# Mutating a minibinder against a bacterial SagB-type dehydrogenase domain-containing protein

Target sequence: MYPLQLYLVVGTVQDLTPGVYGYHPDRHHLVLIQRSDRRNLLASAAFGQDWLANAAAIVVFAADYNRTTRKYGESGKRYVHMKAGHAGQNLFLQAGALDLITVIVGDFDDEEIANVLGLPVQEQSLILMPIGRKQ

Starting binder sequence: SEWEYAARDMNRRLARRLDALVAAGATGDDAEIALFNYEASFASIVRVLDPDDPERQELQRKLVAFRERLRAAQ

Computed backbone of the complex, before any changes:
């Protein structure tokens, strides 16, 4: 079982309407969940990290934290965080290969992020990765 | 740049959170998970901030010290 779920908060991406999307890896496409540019709301939920609202898009890695700990015990908590770190590092390397920049943000209010994204009650956000051009 | 501003803001926030963990005497798995996440975030910061940046250097020292503290508590 892969524990992570990926979401995309879109602001200014060519040919993609602003909104919150869920990523479906089996079908390699995005499904629109929320219909507006929520970067400002996300920045507020991230303790006022206002620069987040200037990113073209923000990738969010989430997980069903309780389900993972129930299935794997307390070691599941560490496993989920290790998988999130690995996924973030892979995205970080891929962004660099595409001449983009990103950073790994782990500091935010869990409940406010869930509200902004419309996450299912069992999912928790683990990291945010704003993506943009280097400039 | 916008990314330098972002990285500096993140650096300052991480430093404050790490200081709070130290003040609380944080240990165990929750502290290990927090440190892992802070180290991952710092790895992205170092690609933006200059190696000679004093705030970057200070956070690096704090991370190393906290890692050593957790190892000693095991």
């Amino acid at each position: 079982m892969y524990p992570l779920q990926l979401y995309l908060v879109v602001g200014t991406v060519q040919d993609l309407t602003p909104g919150v999307y869920g990523y479906h890896p089996d079908r390699h496409h995005l499904v629109l969940i929320q219909r507006s540019d929520r970067r400002n709301l996300l920045a507020s939920a991230a303790f006022g990290q206002d620069w987040l609202a200037n990113a073209a898009a923000i990738v969010v890695f989430a997980a069903d934290y309780n389900r993972t700990t129930r299935k794997y015990g307390e070691s599941g908590k560490r496993y989920v965080h290790m998988k999130a770190g690995h996924a973030g590092q892979n995205l970080f390397l891929q962004a660099g290969a595409l001449d983009l920049i990103t950073v790994i943000v782990g500091d935010f209010d869990d409940e406010e992020i869930a509200n902004v994204l419309g996450l299912p009650v069992q999912e928790q956000s683990l990291i945010l990765m704003p993506i943009g051009r280097k400039q | 740049s916008e990314w330098e501003y972002a990285a500096r803001d993140m650096n300052r926030r991480l430093a404050r959170r790490l200081d709070a963990l130290v003040a609380a005497g944080a240990t165990g798995d929750d502290a290990e998970i927090a440190l892992f996440n802070y180290e991952a975030s710092f790895a992205s910061i170092v690609r933006v901030l200059d190696p000679d940046d004093p705030e970057r250097q200070e956070l690096q020292r704090k991370l190393v010290a906290f890692r050593e503290r957790l190892r000693a508590a095991q």

All structures and effects on binding described here are computed predictions, not measurements.

## 1. S1D and R47I

Binder S1 grazes target Q135, while R47, in the binder's second helix, rests against target F92. For binding to the target, the double mutation is predicted to be detrimental, and the starting design remains the parent sequence. The variant has no reliably modelled complex, so contacts cannot explain the loss.

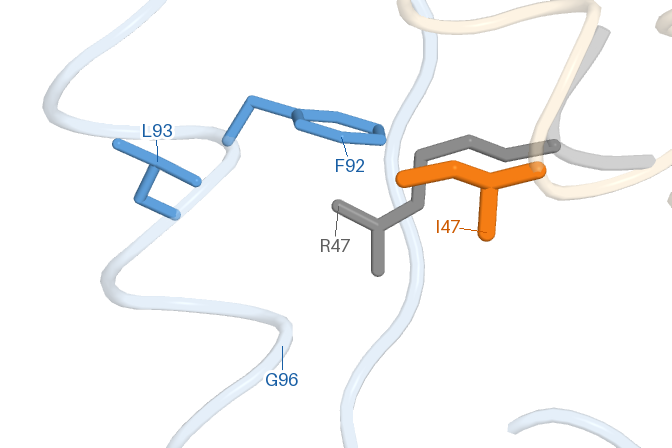
R47I near target F92, L93 and G96, with the old side chain in gray, the new one in orange and target residues in blue. Only one of the repeated predictions is pictured each time, with dashes for its possible hydrogen bonds; some don't hold up in repeat predictions, and the text doesn't count them.

## 2. S41A and S44I

Both serines, in binder helix 2, hydrogen-bond to the backbone of target I104, and S44 also lies against target F92 and V103. Relative to the parent sequence, the variant is predicted to be a far poorer binder. Its placement is uncertain, but neither new side chain has a hydroxyl, which may leave the target backbone without a polar partner.

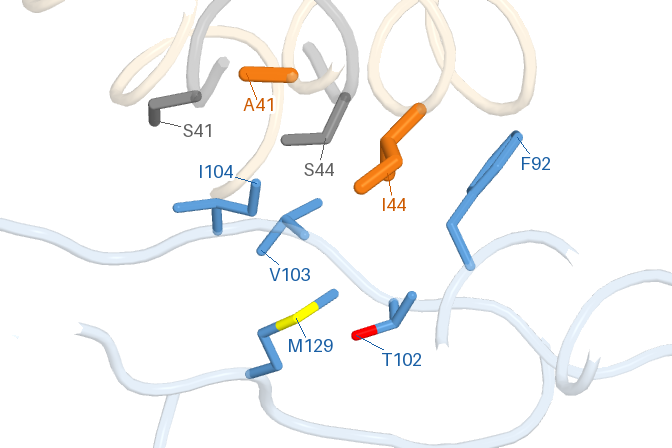
S41A and S44I beside target F92, V103 and I104.

## 3. A40N

A40, in binder helix 2, makes only glancing contact with target I104. The predicted change in binding is an increase, and A40N enters the parent sequence. The asparagine lightly touches target G85 and Q89 as well as I104. It may fill the space better, although such faint contacts explain little.

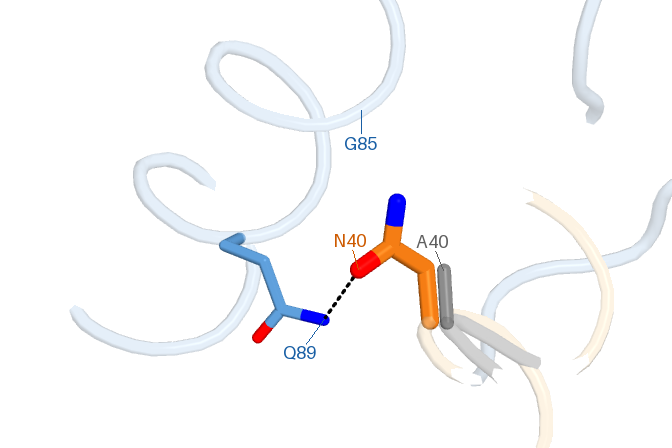
A40N with target G85 and Q89.

## 4. R13F

From binder helix 1, R13 hydrogen-bonds to the backbone of target F47, lies against Q49 and forms a salt bridge with D107. The mutation is predicted to be strongly detrimental to binding and is discarded. No dependable binding geometry emerges. A phenyl ring offers neither charge nor a hydrogen-bond donor, a likely source of the loss.

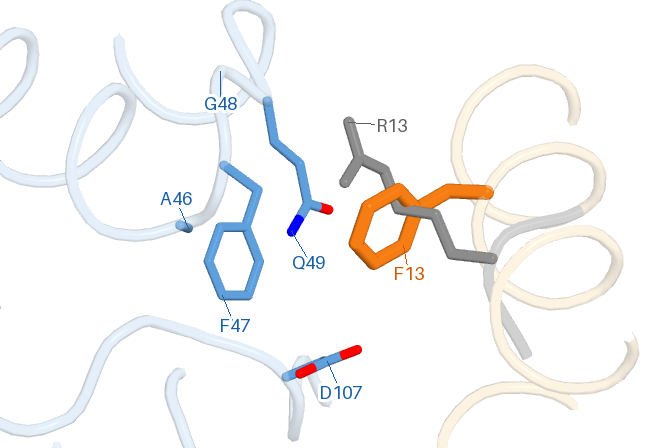
R13F among target F47, Q49 and D107.

## 5. D29E and V48L

At opposite ends of binder helix 2, D29 forms a salt bridge with target R78, and V48 brushes target I101 and V103. The pair yields a far better predicted binder than the parent sequence, and both mutations are carried forward.

Binder E29 keeps the salt bridge and also packs against target R78, while L48 only grazes target V103. Binder I45 gains contact with target V103, and binder R47 leaves target F92. Longer reach or a small shift of the helix could contribute, but neither mutation can be credited alone.

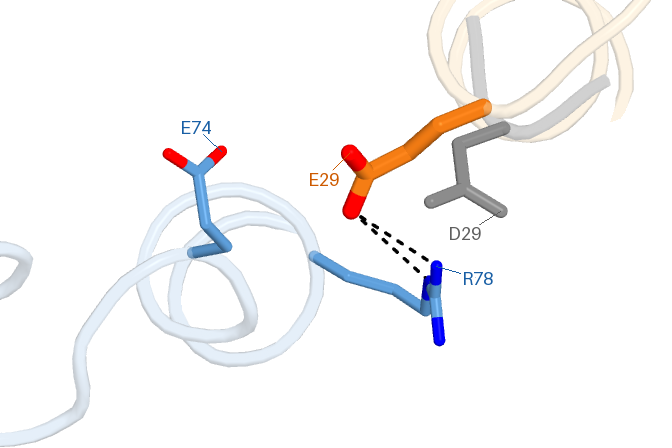
D29E near target E74 and R78.

## 6. E29D and S44I

Binder E29 pairs with target R78. Binder S44 fits against target F92, V103 and I104 and hydrogen-bonds to the I104 backbone. The computed effect on binding is a large decrease, so the parent sequence stands. The variant cannot be placed with confidence. S44I is shared with variant 2, suggesting that a branched hydrocarbon suits this backbone-facing site poorly, though neither variant isolates it.

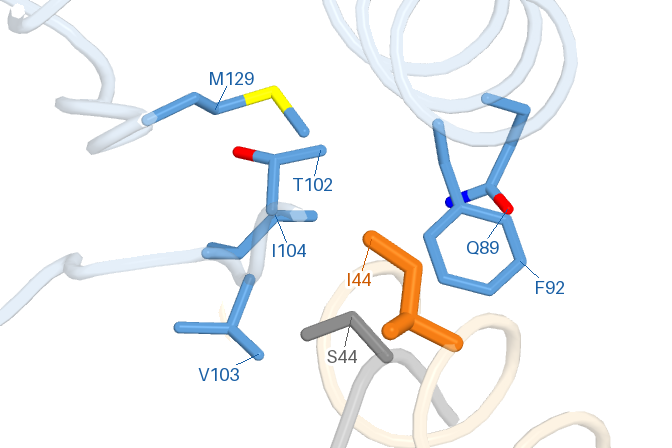
S44I among target Q89, F92, V103 and I104.

## 7. E29D and N37E

In binder helix 2, E29 packs against and forms a salt bridge with target R78, while N37 hydrogen-bonds to target H81. For binding to the target, the combination is predicted to be beneficial, and it becomes the parent sequence.

The restored D29 retains the salt bridge. E37 gives up the hydrogen bond and settles against target G106, whose backbone gains a hydrogen bond from binder R17, while binder W3 loses contact with target T102. Closer engagement of the G106 loop may explain the gain. The result also points further toward S44I as the liability in variant 6.

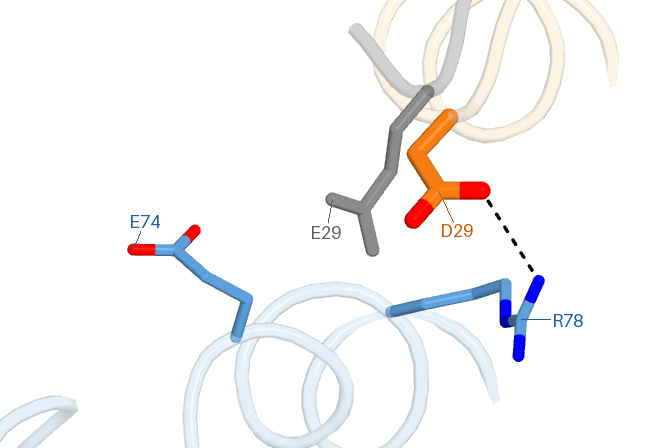
E29D beside target E74 and R78.

## 8. M10L and R13Y

In binder helix 1, M10 contacts target W51, V103 and V105, and R13 engages target F47, Q49 and D107. Compared with the parent sequence, this is expected to be a much poorer binder. The modelled complex is unreliable. Tyrosine cannot replace arginine's charge, and branched leucine may fit less readily than flexible methionine.

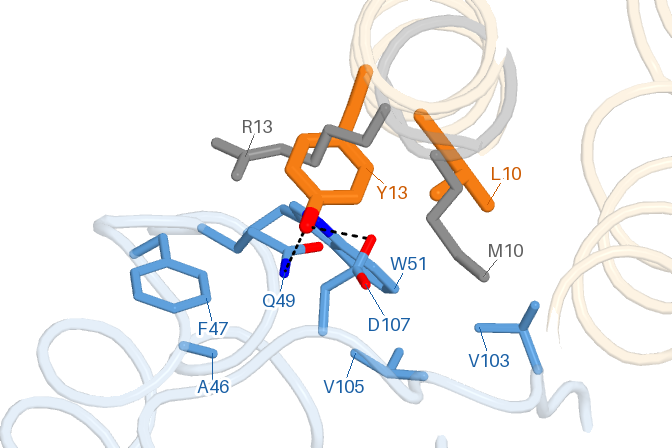
M10L and R13Y with target F47, W51, V105 and D107.

## 9. I33P and F36I

Binder I33 and F36 face a target helix, the former touching K77, R78 and H81 and the latter H81, M82 and G85. Predicted binding falls sharply, and the pair is dropped. No convincing arrangement is found. Proline lacks a backbone NH and may distort binder helix 2, while isoleucine covers less surface than phenylalanine.

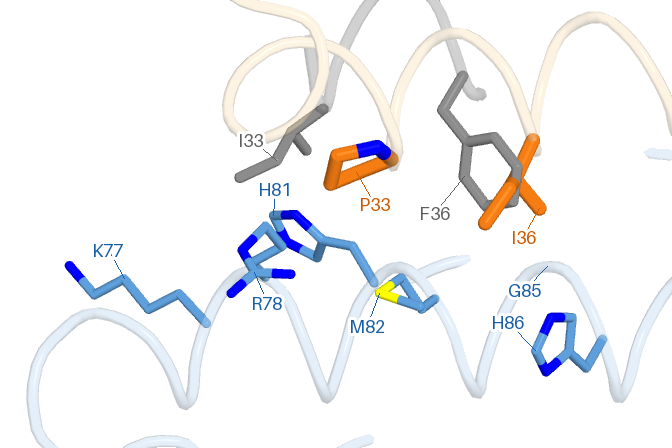
I33P and F36I facing target K77, R78, H81 and M82.

## 10. W3E and I33D

W3, in binder helix 1, nestles among target I101, V103, P130, I131, G132 and K134 and hydrogen-bonds to the R133 backbone. Binder I33 lies against target K77, R78 and H81. The mutations are predicted to be highly detrimental to binding. The binder's position is unresolved, but burying carboxylates in place of nonpolar groups would probably carry a heavy desolvation cost.

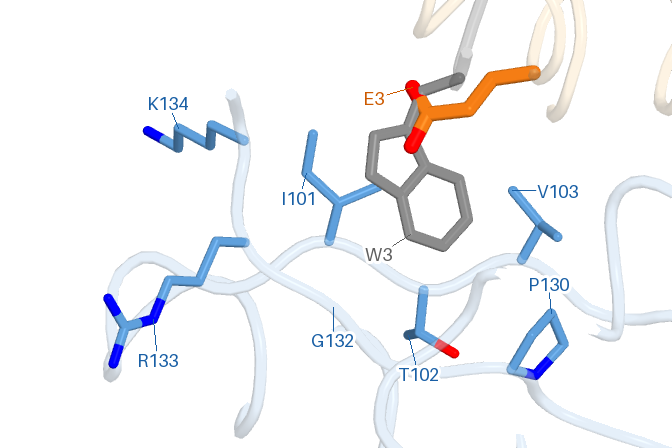
W3E, with the variant overlaid on the parent's pose, near target I101, V103, P130 and R133.

## 11. E2Y

Near the start of binder helix 1, E2 touches and hydrogen-bonds to target N54. Relative to the parent sequence, E2Y gives a roughly equivalent predicted binder and is not retained. The tyrosine lies against target W51 and N54 and hydrogen-bonds to the backbones of W51 and A55. Binder D9 and D29 add packing against target W51 and R78, respectively. The new interactions may merely offset those of the glutamate.

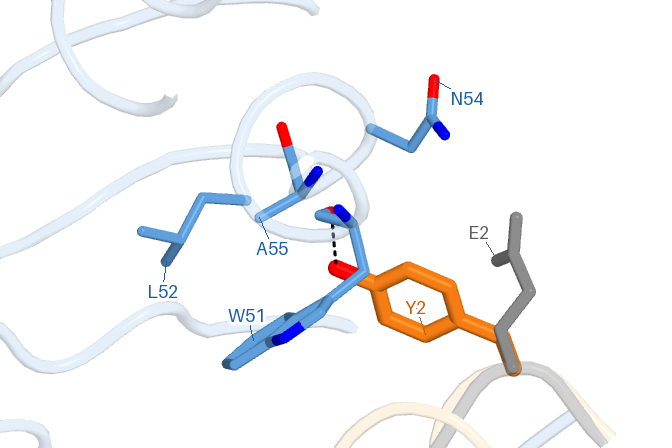
E2Y beside target W51, N54 and A55.

## 12. F36L and E37S

Binder F36 covers target H81, M82 and G85, and binder E37 meets target G106. Computed binding shows essentially no change, and the parent sequence stays. The smaller residues only skim target M82 and G106. Binder R17 loses its backbone hydrogen bond and binder L48 its contact with target I101, while binder W3 regains target T102. The thinner contacts do not explain the even outcome, which suggests some tolerance at these positions.

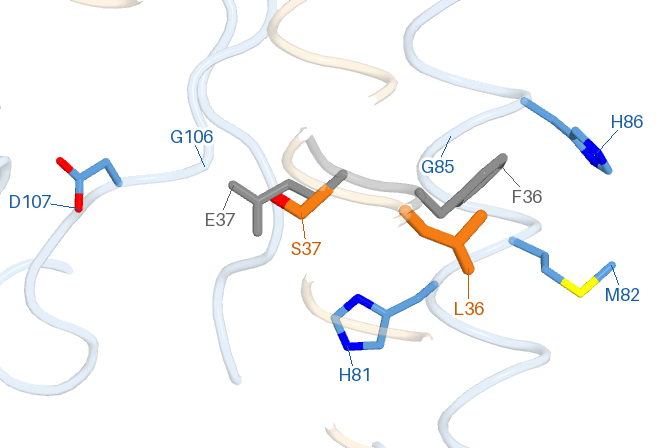
F36L and E37S near target H81, M82, G85 and G106.

## 13. N40S

Binder N40 sits just within reach of target G85 and I104. For binding to the target, N40S is predicted to be strongly detrimental. Serine keeps only a faint touch on I104, too small a change to account for the loss. Since alanine also fares worse than asparagine, the amide's length or shape may matter more than polarity alone.

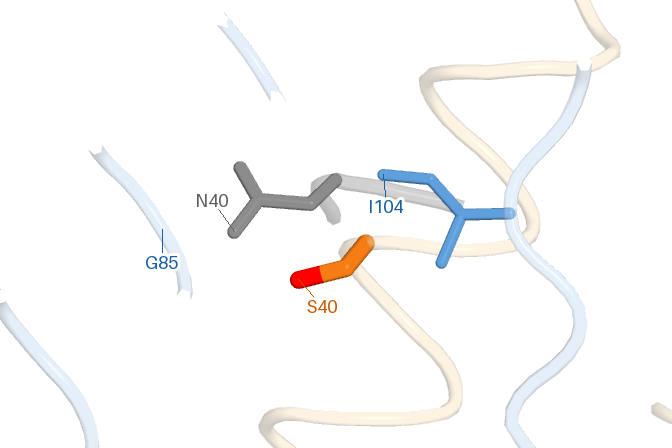
N40S with target G85 and I104.

## 14. Y5E and A6L

Y5 and A6, in binder helix 1, both rest on target W51. The variant is modelled as a far poorer binder than the parent sequence. L6 still meets W51, but E5 has no stable target contact. Binder D9 loses its hydrogen bond to W51, and binder E2 stops packing against target N54. Removing an aromatic partner, adding bulk beside it, or both may unsettle this patch.

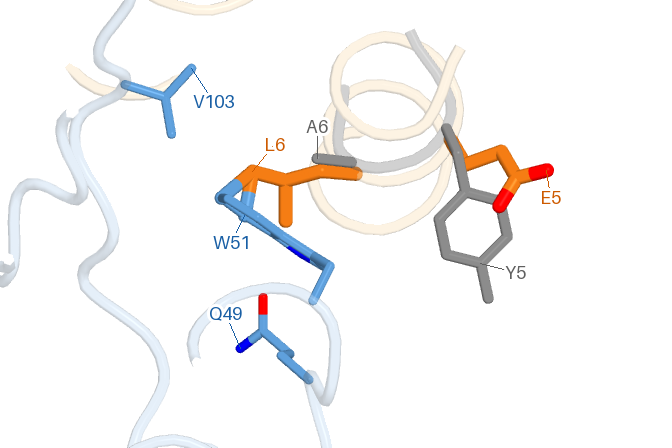
Y5E and A6L around target Q49, W51 and V103.

## 15. R13L

Binder R13 links the target's F47 backbone and Q49 to D107 on another target loop. The predicted change in binding is a large decrease. Leucine scarcely reaches Q49 and D107. Binder Y5 and D9 also lose their interactions with target W51, and binder R17 its bond to target G106. This single mutation suggests that arginine's polar contacts help seat the whole first helix.

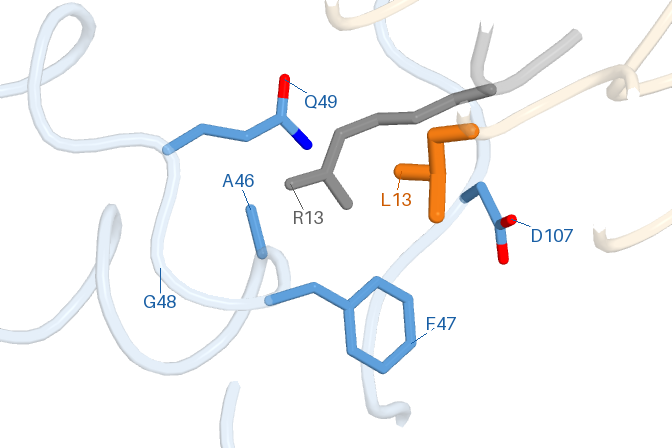
R13L near target F47, Q49 and D107.

## 16. Y5S and R17M

Binder Y5 leans on target W51. Farther along helix 1, R17 hydrogen-bonds to the target G106 backbone and forms a salt bridge with D107. Together the mutations are expected to be severely detrimental to binding. No trustworthy complex results. Loss of the aromatic ring and loss of the positive charge are both plausible causes.

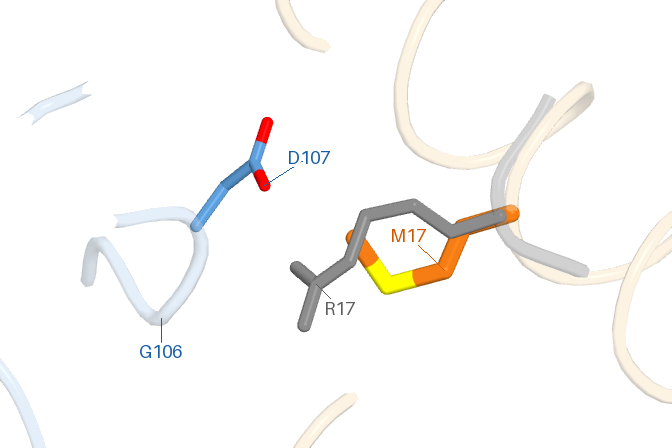
R17M, with the variant superimposed on the parent's pose, beside target G106 and D107.

## 17. A6V and M10F

Binder A6 and M10 lie a helical turn apart against target W51, with M10 also reaching target V103 and V105. Relative to the parent sequence, the pair makes a much poorer predicted binder. Its docking is ill defined. Both replacements remain nonpolar but are bulkier, so they may crowd a closely fitted surface.

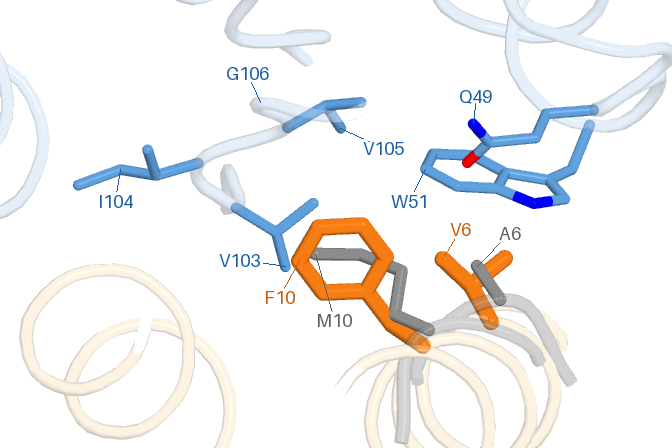
A6V and M10F among target W51, V103 and V105.

## 18. R13E and L48F

Binder R13 contacts target F47, Q49 and D107, and binder L48 rests against target I101. Computed binding decreases steeply. E13 puts a negative charge beside target D107, while F48 contacts target I101 and V103. Binder W3 gains target W51 and T102 but loses I131, G132 and its bond to R133. Charge repulsion fits the other losses at position 13, although F48 may also contribute.

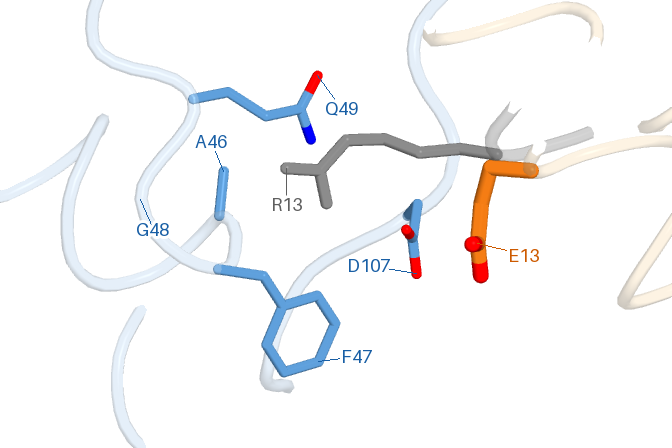
R13E with target F47, Q49 and D107.

## 19. D9W and E37T

Binder D9, in helix 1, hydrogen-bonds to target W51, and binder E37 lies against target G106. For binding to the target, the pair is predicted to be strongly detrimental. W9 instead meets target Q49, and T37 grazes target H81 and G106.

Binder R13 loses its contact with Q49 and its hydrogen bond to target F47, now packing against F47 and D107, and binder Y5 leaves W51. The large indole may displace the arginine, though the effect of E37T cannot be separated.

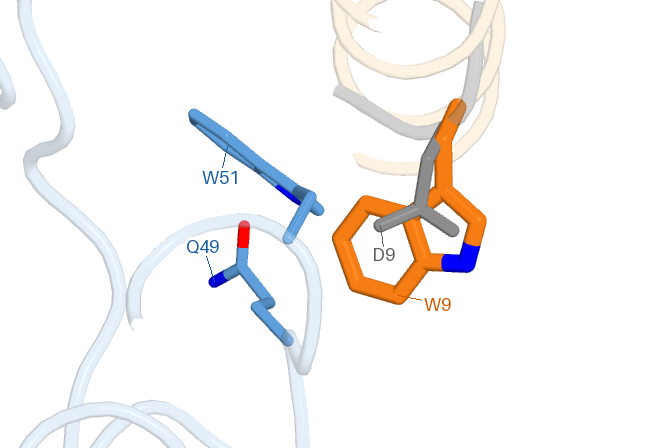
D9W beside target Q49 and W51.

## What the target asks of a binder

The best design is variant 7, which carries N37E, A40N and V48L, with position 29 back at aspartate. It has a confidently modelled interface and is predicted to bind far better than the starting design.

Final binder sequence: SEWEYAARDMNRRLARRLDALVAAGATGDDAEIALFEYENSFASIVRLLDPDDPERQELQRKLVAFRERLRAAQ

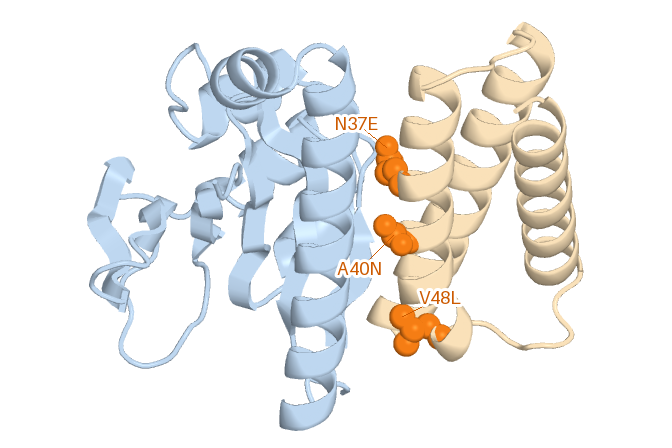
The final complex, with the target in pale blue, the binder in pale orange and the side chains changed by N37E, A40N and V48L as orange spheres.

The predictions most clearly favor arginine at binder position 13, joining the target F47 backbone to D107, and asparagine at position 40, near target G85 and I104. Single mutations support both preferences, whereas the rest are inferred mainly from paired changes.

On binder helix 1, they favor W3 in the largely nonpolar site around target I101 and P130. Target W51 is best served by an aromatic Y5, a small A6, a hydrogen-bonding D9 and a flexible M10, and target G106 and D107 by a positively charged R17.

On binder helix 2, they favor an acid at 29 facing target R78, nonpolar I33 against target H81, and small hydroxyl-bearing residues at 41 and 44 for the target I104 backbone. Aliphatic residues at 45 and 48 cover target V103 and I101. Binder positions 2, 36 and 37 allow some variation.

The predictions disfavor a hydrophobic or acidic residue at 13 and a smaller one at 40. Less certainly, they also disfavor added bulk around target W51, acids at nonpolar contact sites, loss of the serine hydroxyls, and proline within helix 2.